# A nanobody against an Lrp/AsnC family regulator

The target was an Lrp/AsnC family transcriptional regulator from a Candidatus Bathyarchaeota archaeon.

Target sequence: MLNNLFKLKSRKKSSVDEKPFISFILVKIEGELKETIRKLKEIPGIKNIYPVIGEYNLIIQLEVKDKDEVKKCISQIKSIDVIKGTLTLKVKPPAPEACIDVESEIIEAVGETGIVEPKYGGYEIKVLDESMFPWPLIFKLLLEYGFEIWVTQEKNKIVLSCKPTSE

Starting nanobody, numbered sequentially along the chain: QVQLQESGGGLVQAGGSLRLSCAASGRTFDIAIVAWFRQTPGKEREFVAAIWLRHGYLLYADSVKGRLTISRGNAKNTVSLQMNVLKPDDTAVYYCAAYLRNDPSRRFYWGQGTQVTVSS

Structure prediction before any mutation:
């Protein structure tokens, strides 16, 4: 069986019942990866950090209360000397209703760098060629089409999972 | 089917420049991604640069960023790779590859390659 998309999350009870604001940041570093990850984990608001290879070295998932806290986290991230570039992924409103074959769009963008498989109303993308995988393009497309995104790691391979947002 | 032909390779001194071109024929309307790879004998092919034609997204390997530029060529159905500040380590056979949208095979189609040799 492929990855369990309904991975049992130990959802820790937040001290705040409000919906969290989730954002993704792509980060390029020039320095020791493990040491940089250790420093990043000290920044409040960072939920997950995923090492990747290619144009960027890290995918950082933020989980904060609002957009002002996103800016605060980005400032703290940029204060780390070895961090040389950041790309904050903005979510745009969905395109006007059109006949868009979302699966074909994802497959086109992923190309040979991964495998796209339909899973439970969404998709699972296994990254095969990390050096060429177009992280910014893929995240942008998925977010523009209204997907929630999860990043997991299986047997040292990155797997990107997505499902339509609940509504 | 699509056919790809690389051109522009040759011998150049370190620090010099070359401009590679990839010309496509056949089912060119369906081309979604054009990429350049390079290979030295005894090693695996190495990704160099790619352009997602419909989206305009550009991607470069770290080893070439700032020195190489991928772009659409001036001629119809061409993609160019401008190579500046060349180093001996850039010596390789450079391959153009294309990924076609809605292609059941889901793979790159490859050109025959063009040799780039950078002397010190």
């Amino acid at each position: 069986m492929l990855n369990n998309l309904f991975k049992l999350k130990s959802r820790k009870k937040s001290s705040v019942d409000e919906k969290p604001f989730i954002s993704f940041i792509l980060v390029k570093i020039e320095g020791e990866l493990k040491e940089t990850i250790r420093k990043l984990k000290e920044i409040p608001g960072i939920k997950n950090i995923y090492p990747v290879i290619g144009e960027y070295n890290l995918i950082i998932q933020l989980e904060v209360k609002d957009k002002d806290e996103v800016k605060k986290c980005i400032s703290q991230i940029k204060s780390i000397d070895v961090i040389k570039g950041t790309l904050t992924l903005k979510v745009k409103p969905p395109a006007p209703e059109a006949c868009i074959d979302v699966e074909s769009e994802i497959i086109e963008a992923v190309g040979e760098t991964g495998i796209v498989e339909p899973k439970y109303g969404g998709y699972e993308i296994k990254v095969l060629d990390e050096s060429m995988f177009p992280w910014p393009l893929i995240f942008k497309l998925l977010l523009e089409y209204g997907f929630e995104i999860w990043v997991t790691q299986e047997k040292n391979k990155i797997v990107l999972s997505c499902k339509p947002t609940s509504e | 089917q699509v056919q790809l032909q690389e051109s522009g390779g040759g011998l150049v001194q370190a620090g010099g420049s070359l401009r590679l071109s990839c010309a496509a024929s056949g089912r060119t309307f369906d081309i979604a991604i054009v990429a350049w790879f390079r290979q030295t004998p005894g090693k695996e092919r190495e990704f160099v640069a790619a352009i997602w034609l419909r989206h305009g997204y550009l991607l470069y390997a770290d080893s070439v960023k700032g020195r190489l530029t991928i772009s659409r060529g001036n001629a119809k159905n061409t993609v160019s790779l401008q190579m500046n500040v060349l180093k001996p380590d850039d010596t390789a056979v450079y391959y153009c590859a294309a990924y076609l949208r809605n292609d059941p095979s889901r793979r790159f189609y490859w050109g025959q390659g063009t040799q780039v040799t950078v002397s010190s």

All structures and binding changes came from computation, and none was measured in the lab.

## CDR1 and CDR2 at the target surface

We began in CDR1 with Ile33Asn, which was predicted to be neutral. The isoleucine had only grazed the target's Glu108, Ala109, Gly111 and Met132. Asparagine brushed Glu108 alone, while the binder's Phe37 picked up Met132. Little seemed to rest on this isoleucine, and the starting sequence remained the best design so far.

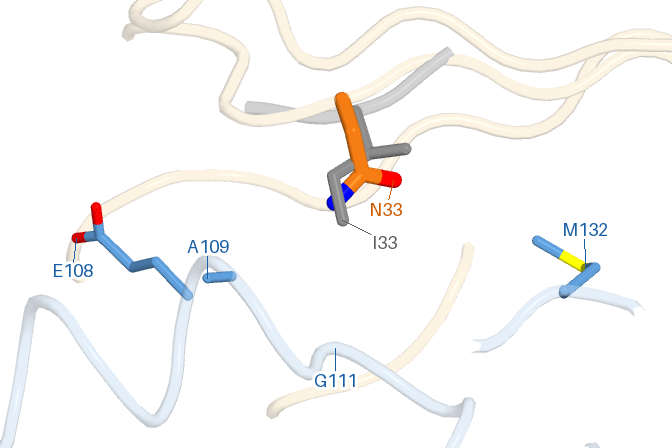
Ile33Asn beside target Glu108, Ala109, Gly111 and Met132, with the old side chain gray, the new one orange and target residues blue. In every panel, a dashed line is a polar contact in that particular model; the discussion ignores those that don't recur across predictions.

In CDR2, Tyr57Ala was predicted to impair binding severely. The tyrosine had lain against the target's Pro134, Pro136 and Leu137 and hydrogen-bonded to its Glu55. With only a methyl group there, the nanobody could not be placed reliably, probably because that nonpolar patch had lost its cover.

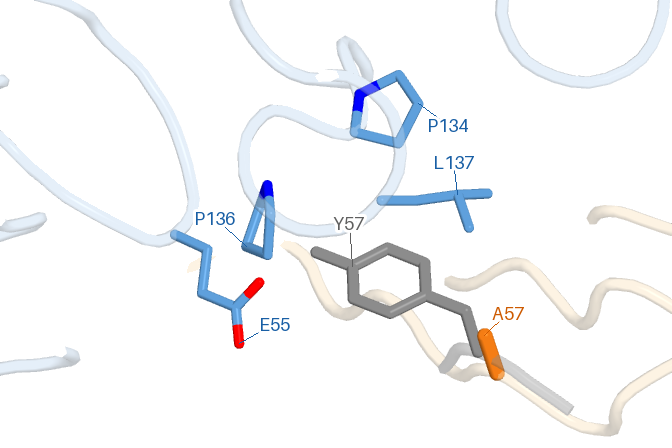
Tyr57Ala laid onto the earlier pose, with target Glu55, Pro134, Pro136 and Leu137.

The next variant combined Ile33Thr, Arg54Lys, Leu58Phe and Leu59Tyr, and the calculation strongly disfavored it. The binder's Arg54 had formed salt bridges with target Glu105 and Glu108, and its Leu59 had rested on target Glu55 and Met132. The other two positions had barely reached the target. No dependable pose emerged, and we could not blame any one mutation.

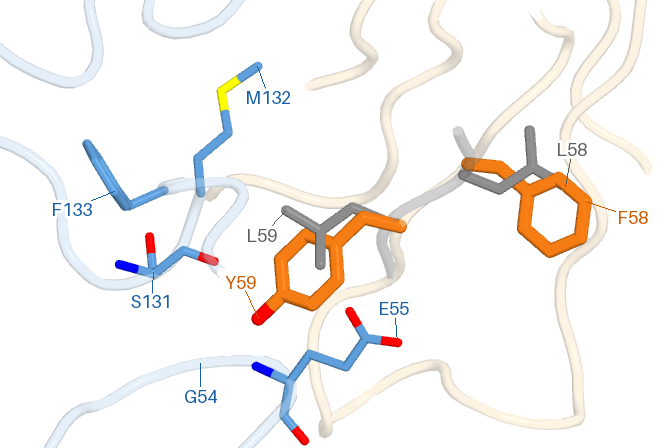
Leu59Tyr and Leu58Phe laid onto the earlier pose, near target Glu55, Ser131, Met132 and Phe133.

Together, Ala32Gln, Tyr57Leu, Arg101Tyr and Arg107Tyr were predicted to be very harmful. The binder's Ala32 and Arg101 had both leaned on target Glu108, and its Arg107 had skimmed target Glu112. This variant gave up two positive charges beside acidic residues, along with the ring at 57. Either loss could have contributed to the uncertain pose.

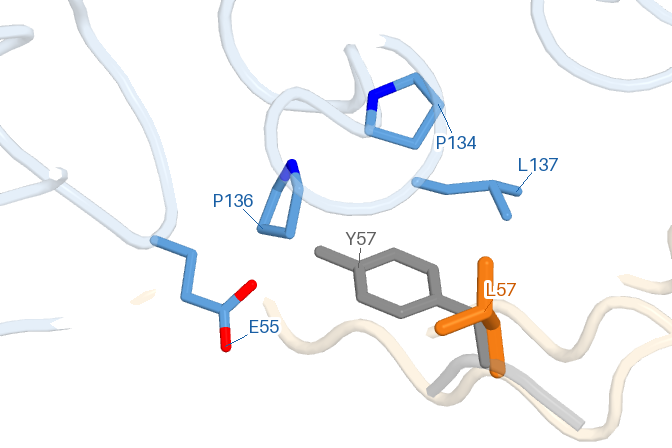
Tyr57Leu laid onto the earlier pose, with target Glu55, Pro134, Pro136 and Leu137.

On its own, Leu58Glu was predicted to destabilize the complex. The leucine had hardly touched the target's Glu55, so lost contacts did not explain why the model became unsure of the pose. A new negative charge near that glutamate may have been unwelcome.

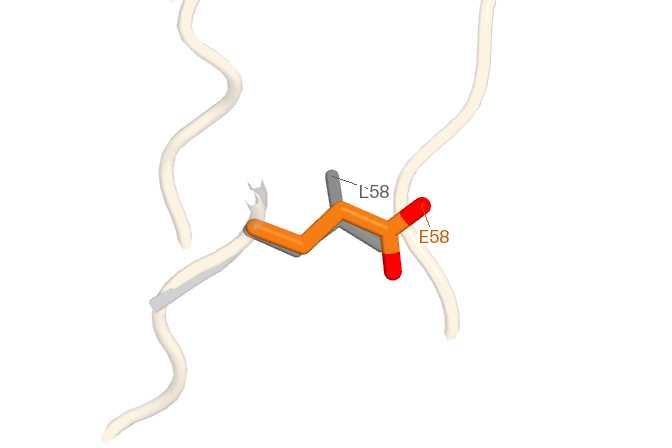
Leu58Glu, with no target residue close enough to be drawn.

Then came Tyr57Leu alone, which was predicted to be highly deleterious. Once more there was no trustworthy pose, so this mutation was enough to do serious damage without the three that had accompanied it. Leucine is hydrophobic, but it apparently could not replace a flat ring against the target's two prolines and Leu137.

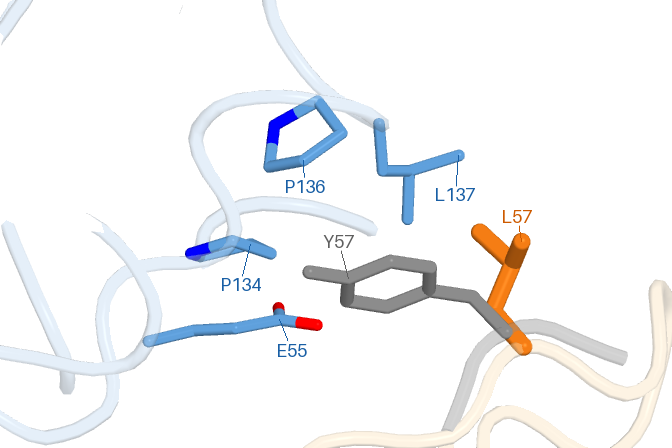
The single mutation Tyr57Leu laid onto the earlier pose, with target Glu55, Pro134, Pro136 and Leu137.

## CDR3 and the loop around target Glu112

Phe108His, in CDR3, was predicted to destabilize the complex greatly. The phenylalanine had packed against target Glu112 and Met132, with a backbone hydrogen bond to Glu112. Histidine left the pose unresolved, perhaps because its smaller, more polar ring made a poor partner for methionine.

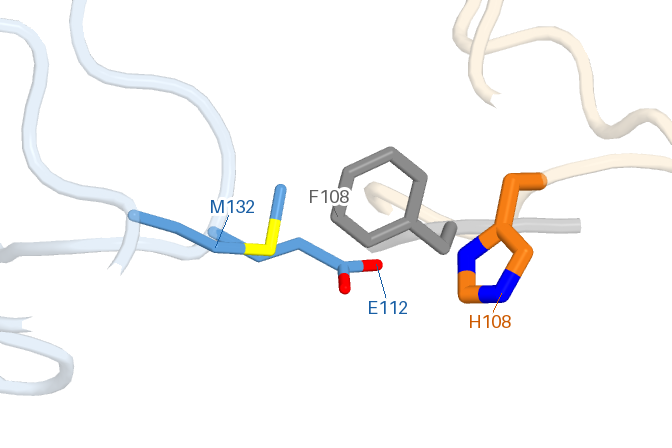
Phe108His with target Glu112 and Met132.

The calculation also heavily disfavored the combination of Ala32Val, Leu59Pro, Tyr99Phe and Arg107Val. Among the residues replaced, the binder's Tyr99 had covered target Gly111 and Glu112. Proline at 59 could have distorted the backbone as well as removing the leucine from target Met132, but without a reliable pose that was only a suspicion. We still held the starting design.

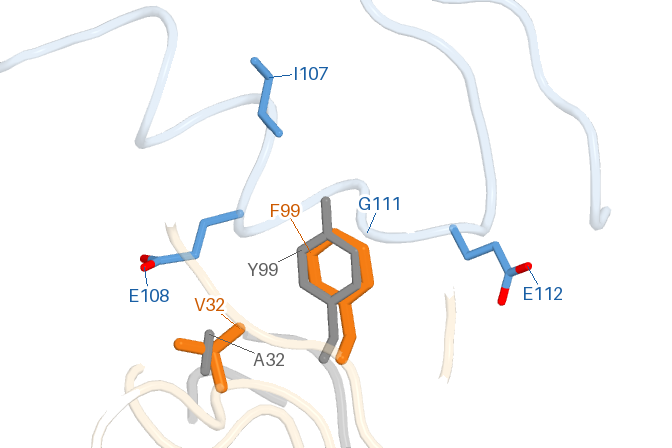
Tyr99Phe and Ala32Val near target Ile107, Glu108, Gly111 and Glu112.

## Binder position 55 and the target's helices

Back in CDR2, His55Phe was predicted to improve binding. Histidine had packed only on the target's Leu137, whereas phenylalanine also reached Glu105, Ala109 and Leu141. A larger, less polar ring plausibly suited this helical surface of leucines and alanine. Elsewhere, the binder's Arg54 settled against target Glu105 and its Arg106 hydrogen-bonded to the backbone of target Gly114, although its Phe108 lost the backbone bond to Glu112. This became the best design so far.

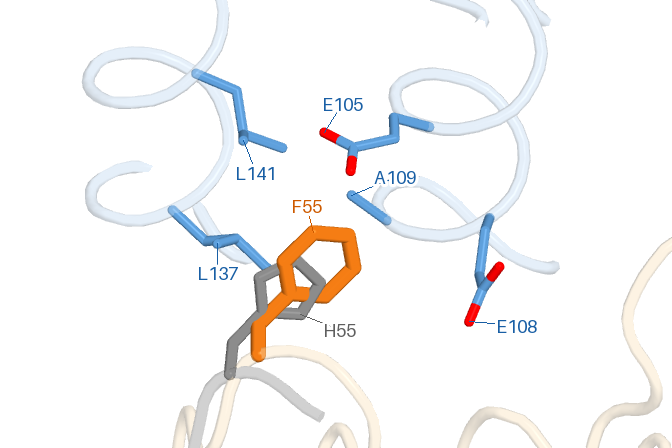
His55Phe with target Glu105, Glu108, Ala109, Leu137 and Leu141.

On that background, Ile33Val, Phe55His, Gly56Asp and Tyr99Phe were jointly predicted to be harmful. The restored histidine touched target Leu137 and Leu141 but let go of Glu105 and Ala109, and the binder's Lys65 lost a salt bridge to target Glu55. Val33 made only glancing contact, Asp56 made none that lasted, and Phe99 packed as tyrosine had. The reversal at 55 was a likely contributor, though it was not isolated here.

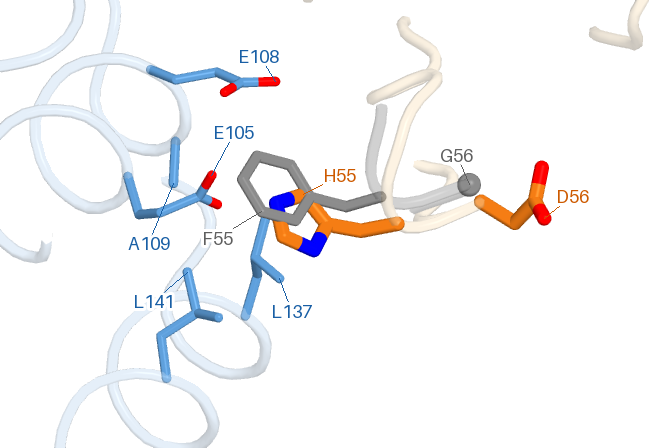
Phe55His and Gly56Asp near target Glu105, Glu108, Ala109, Leu137 and Leu141.

Phe55Trp was predicted to stabilize the complex further. The indole kept all four of phenylalanine's target partners and added Glu108. Its broader face seemed to outweigh the loss of the binder's Lys65 salt bridge and of Arg54's packing on target Glu105. We carried the tryptophan forward.

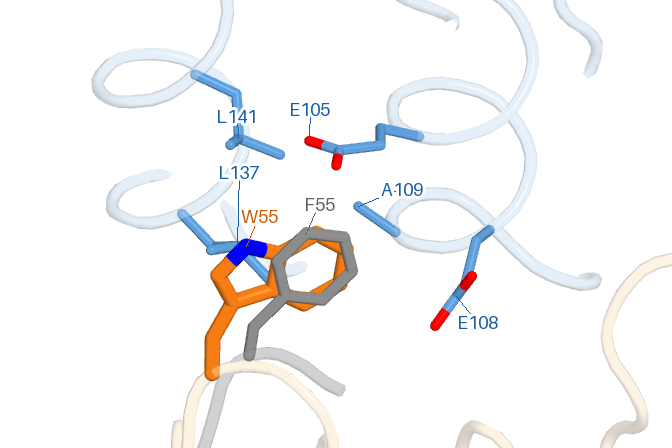
Phe55Trp with target Glu105, Glu108, Ala109, Leu137 and Leu141.

## The side chains at binder positions 108, 99 and 57

Phe108Asn was predicted to impair binding. The backbone hydrogen bond to target Glu112, present again in the tryptophan design, survived, but the packing on Glu112 and Met132 disappeared. The binder's Tyr57 also lost its bond to target Glu55. As with histidine, a smaller polar side chain apparently left that surface poorly covered.

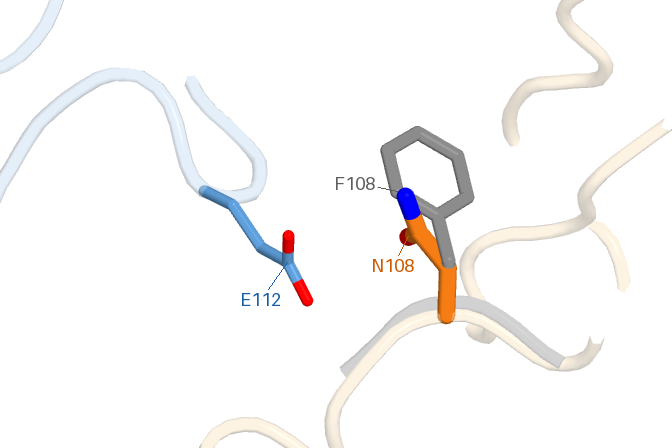
Phe108Asn beside target Glu112, with the old binder laid onto the new pose.

For Tyr99Asn, the prediction was neutral. Asparagine gave up the ring's packing on target Gly111 and Glu112 and instead hydrogen-bonded to the Glu112 backbone. The exchange looked roughly even, and tyrosine stayed.

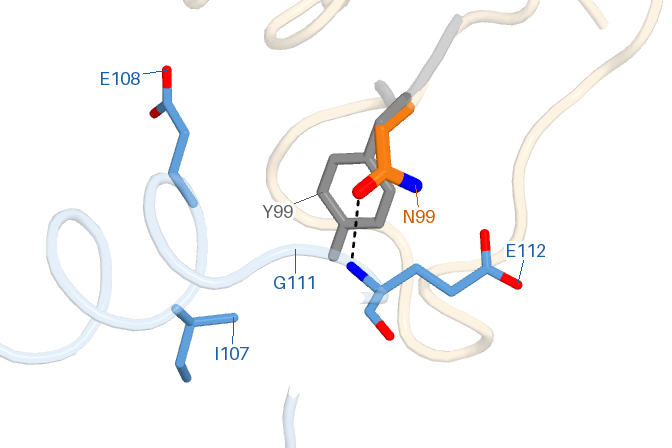
Tyr99Asn with target Ile107, Glu108, Gly111 and Glu112.

Tyr57Phe was predicted to be harmless. The hydrogen bond to target Glu55 went with the hydroxyl, while the ring remained on Pro134, Pro136 and Leu137. Set beside alanine and leucine, this suggested that the aromatic ring was what counted. With no gain, the mutation was not kept.

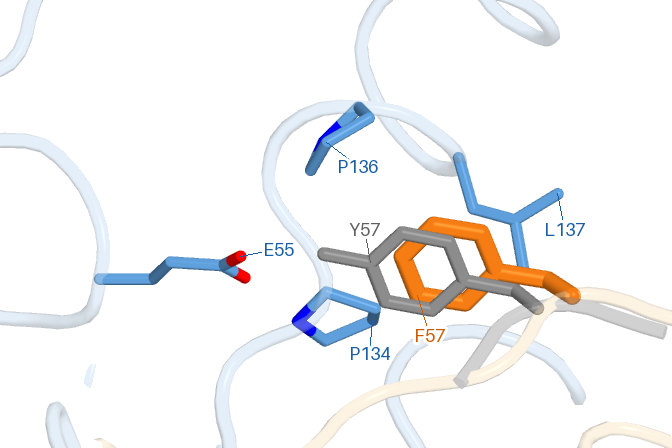
Tyr57Phe with target Glu55, Pro134, Pro136 and Leu137.

Tyr99Phe by itself was likewise predicted to be neutral, and was left behind. The ring still covered target Gly111 and Glu112, although the binder's Trp55 slipped off target Glu105. This hydroxyl also seemed dispensable, making Tyr99Phe an unlikely culprit in the two earlier combinations that contained it.

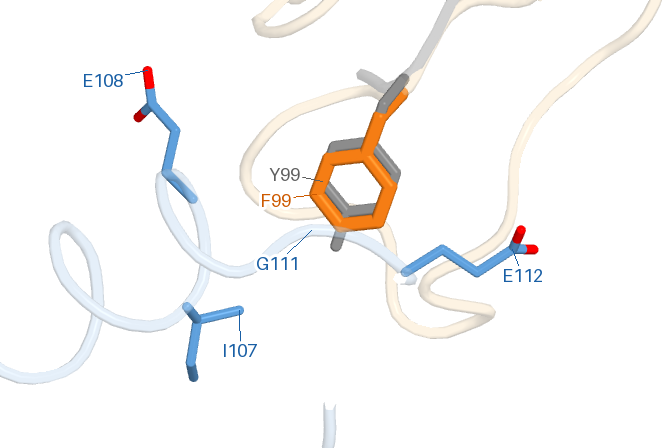
Tyr99Phe with target Ile107, Glu108, Gly111 and Glu112.

## Across the three loops

The variant with Ile33Gln, Ala35Tyr, Trp55Phe and Phe108Arg was predicted to be beneficial, and it became the best design so far. In CDR1, Gln33 hydrogen-bonded to the backbone of target Glu108. Where alanine had scarcely reached target Met132, Tyr35 packed on both Met132 and Glu112 and hydrogen-bonded to the latter. The binder's new Arg108 left Met132 but lay along Glu112 and formed a salt bridge with it.

Phe55 kept the same five target partners as tryptophan. The binder's Arg54 packed on target Glu105 and Glu108 and its Lys65 regained target Glu55, while Tyr57 lost its hydrogen bond. Tyr35 may have taken over the cover of Met132, which would explain why Phe108 could go here when histidine and asparagine had fared poorly. Still, the credit belonged to the four mutations as a group.

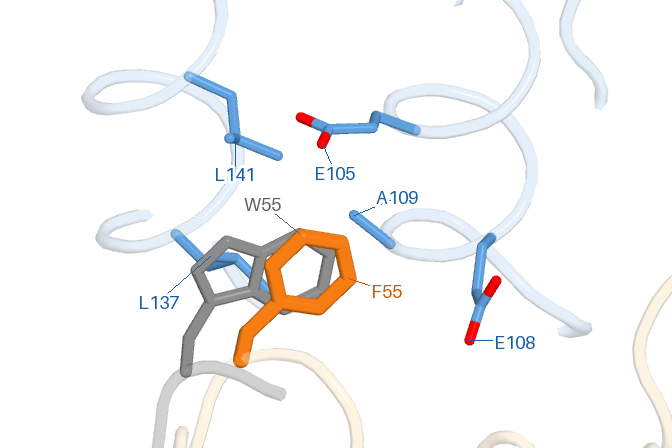
Trp55Phe with target Glu105, Glu108, Ala109, Leu137 and Leu141.

From there, Tyr35Asn, Arg54Ser, Leu59Phe and Tyr99Glu together were predicted to be strongly deleterious. They removed the ring on target Met132 and the arginine bridging target Glu105 and Glu108, enlarged the residue at 59, and put an acid where tyrosine had faced target Glu112. Any of these could have cost the variant a credible pose.

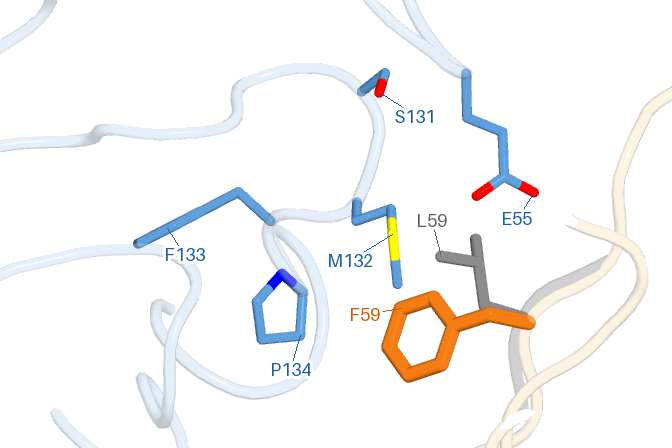
Leu59Phe laid onto the earlier pose, with target Glu55, Ser131, Met132, Phe133 and Pro134.

The set of Arg54Lys, Tyr57Asp, Leu59Tyr and Arg108Tyr was predicted to impair binding sharply. Aspartate replaced the ring on the target's proline patch, the salt-bridging partner at binder position 108 was gone, and positions 54 and 59 changed too. The pose was again uncertain. Losing the ring at 57 fitted the earlier results, but the effects could not be separated.

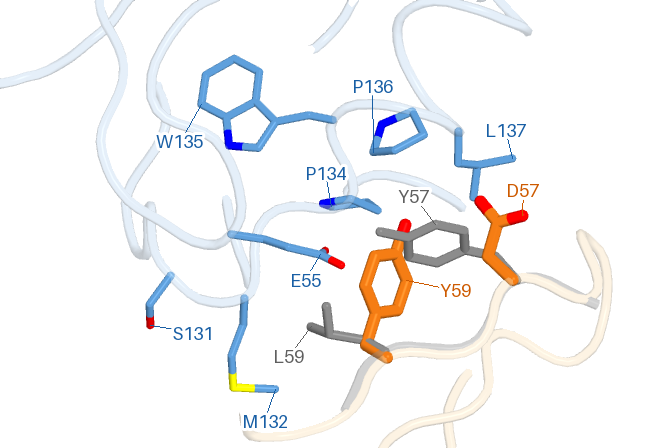
Leu59Tyr and Tyr57Asp laid onto the earlier pose, with target Glu55, Met132, Pro134, Pro136 and Leu137.

## The whole interface

The best design overall differed from the start by Ile33Gln, Ala35Tyr, His55Phe and Phe108Arg. It was predicted to bind far better, with a confidently modelled interface.

Its sequence: QVQLQESGGGLVQAGGSLRLSCAASGRTFDIAQVYWFRQTPGKEREFVAAIWLRFGYLLYADSVKGRLTISRGNAKNTVSLQMNVLKPDDTAVYYCAAYLRNDPSRRRYWGQGTQVTVSS

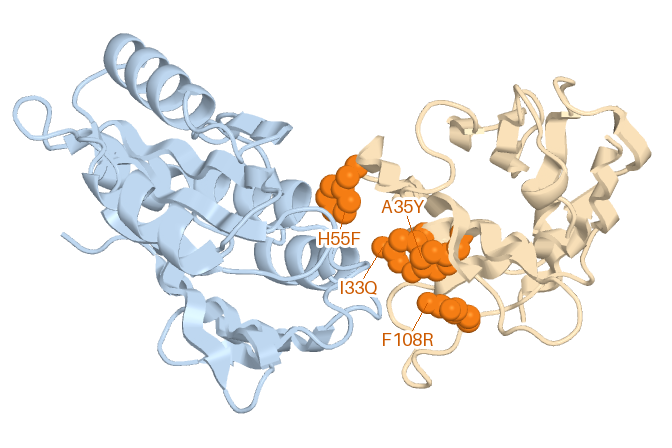
The final complex, with the target pale blue, the binder pale orange and the side chains that differ from the start as orange spheres.

So what did this target want? The predictions favored aromatic rings on its nonpolar patches: tyrosine or phenylalanine at binder position 57 against target Pro134, Pro136 and Leu137, and phenylalanine or tryptophan at 55 against Ala109, Leu137 and Leu141. The binder's Trp52, never varied, lay on the same surface. Target Met132 appeared to need a ring too, supplied by the binder's Phe108 or Tyr35, alongside its Phe47 and Leu59.

Around these patches, the favored design met acids with bases. Binder Arg54 paired with target Glu105 and Glu108, Arg101 with Glu108, Arg108 with Glu112, and Lys65 with Glu55, though none of these pairs was tested alone. Binder positions 33 and 99 tolerated some variety, and the hydroxyls at 57 and 99 seemed optional.

The predictions argued against a nonaromatic residue at binder position 57, histidine at 55, glutamate at 58, and a smaller polar residue at 108 with nothing to replace its packing. Every variant that altered Arg54 or Leu59 was also strongly disfavored, always in company with other mutations, so keeping both was the cautious choice.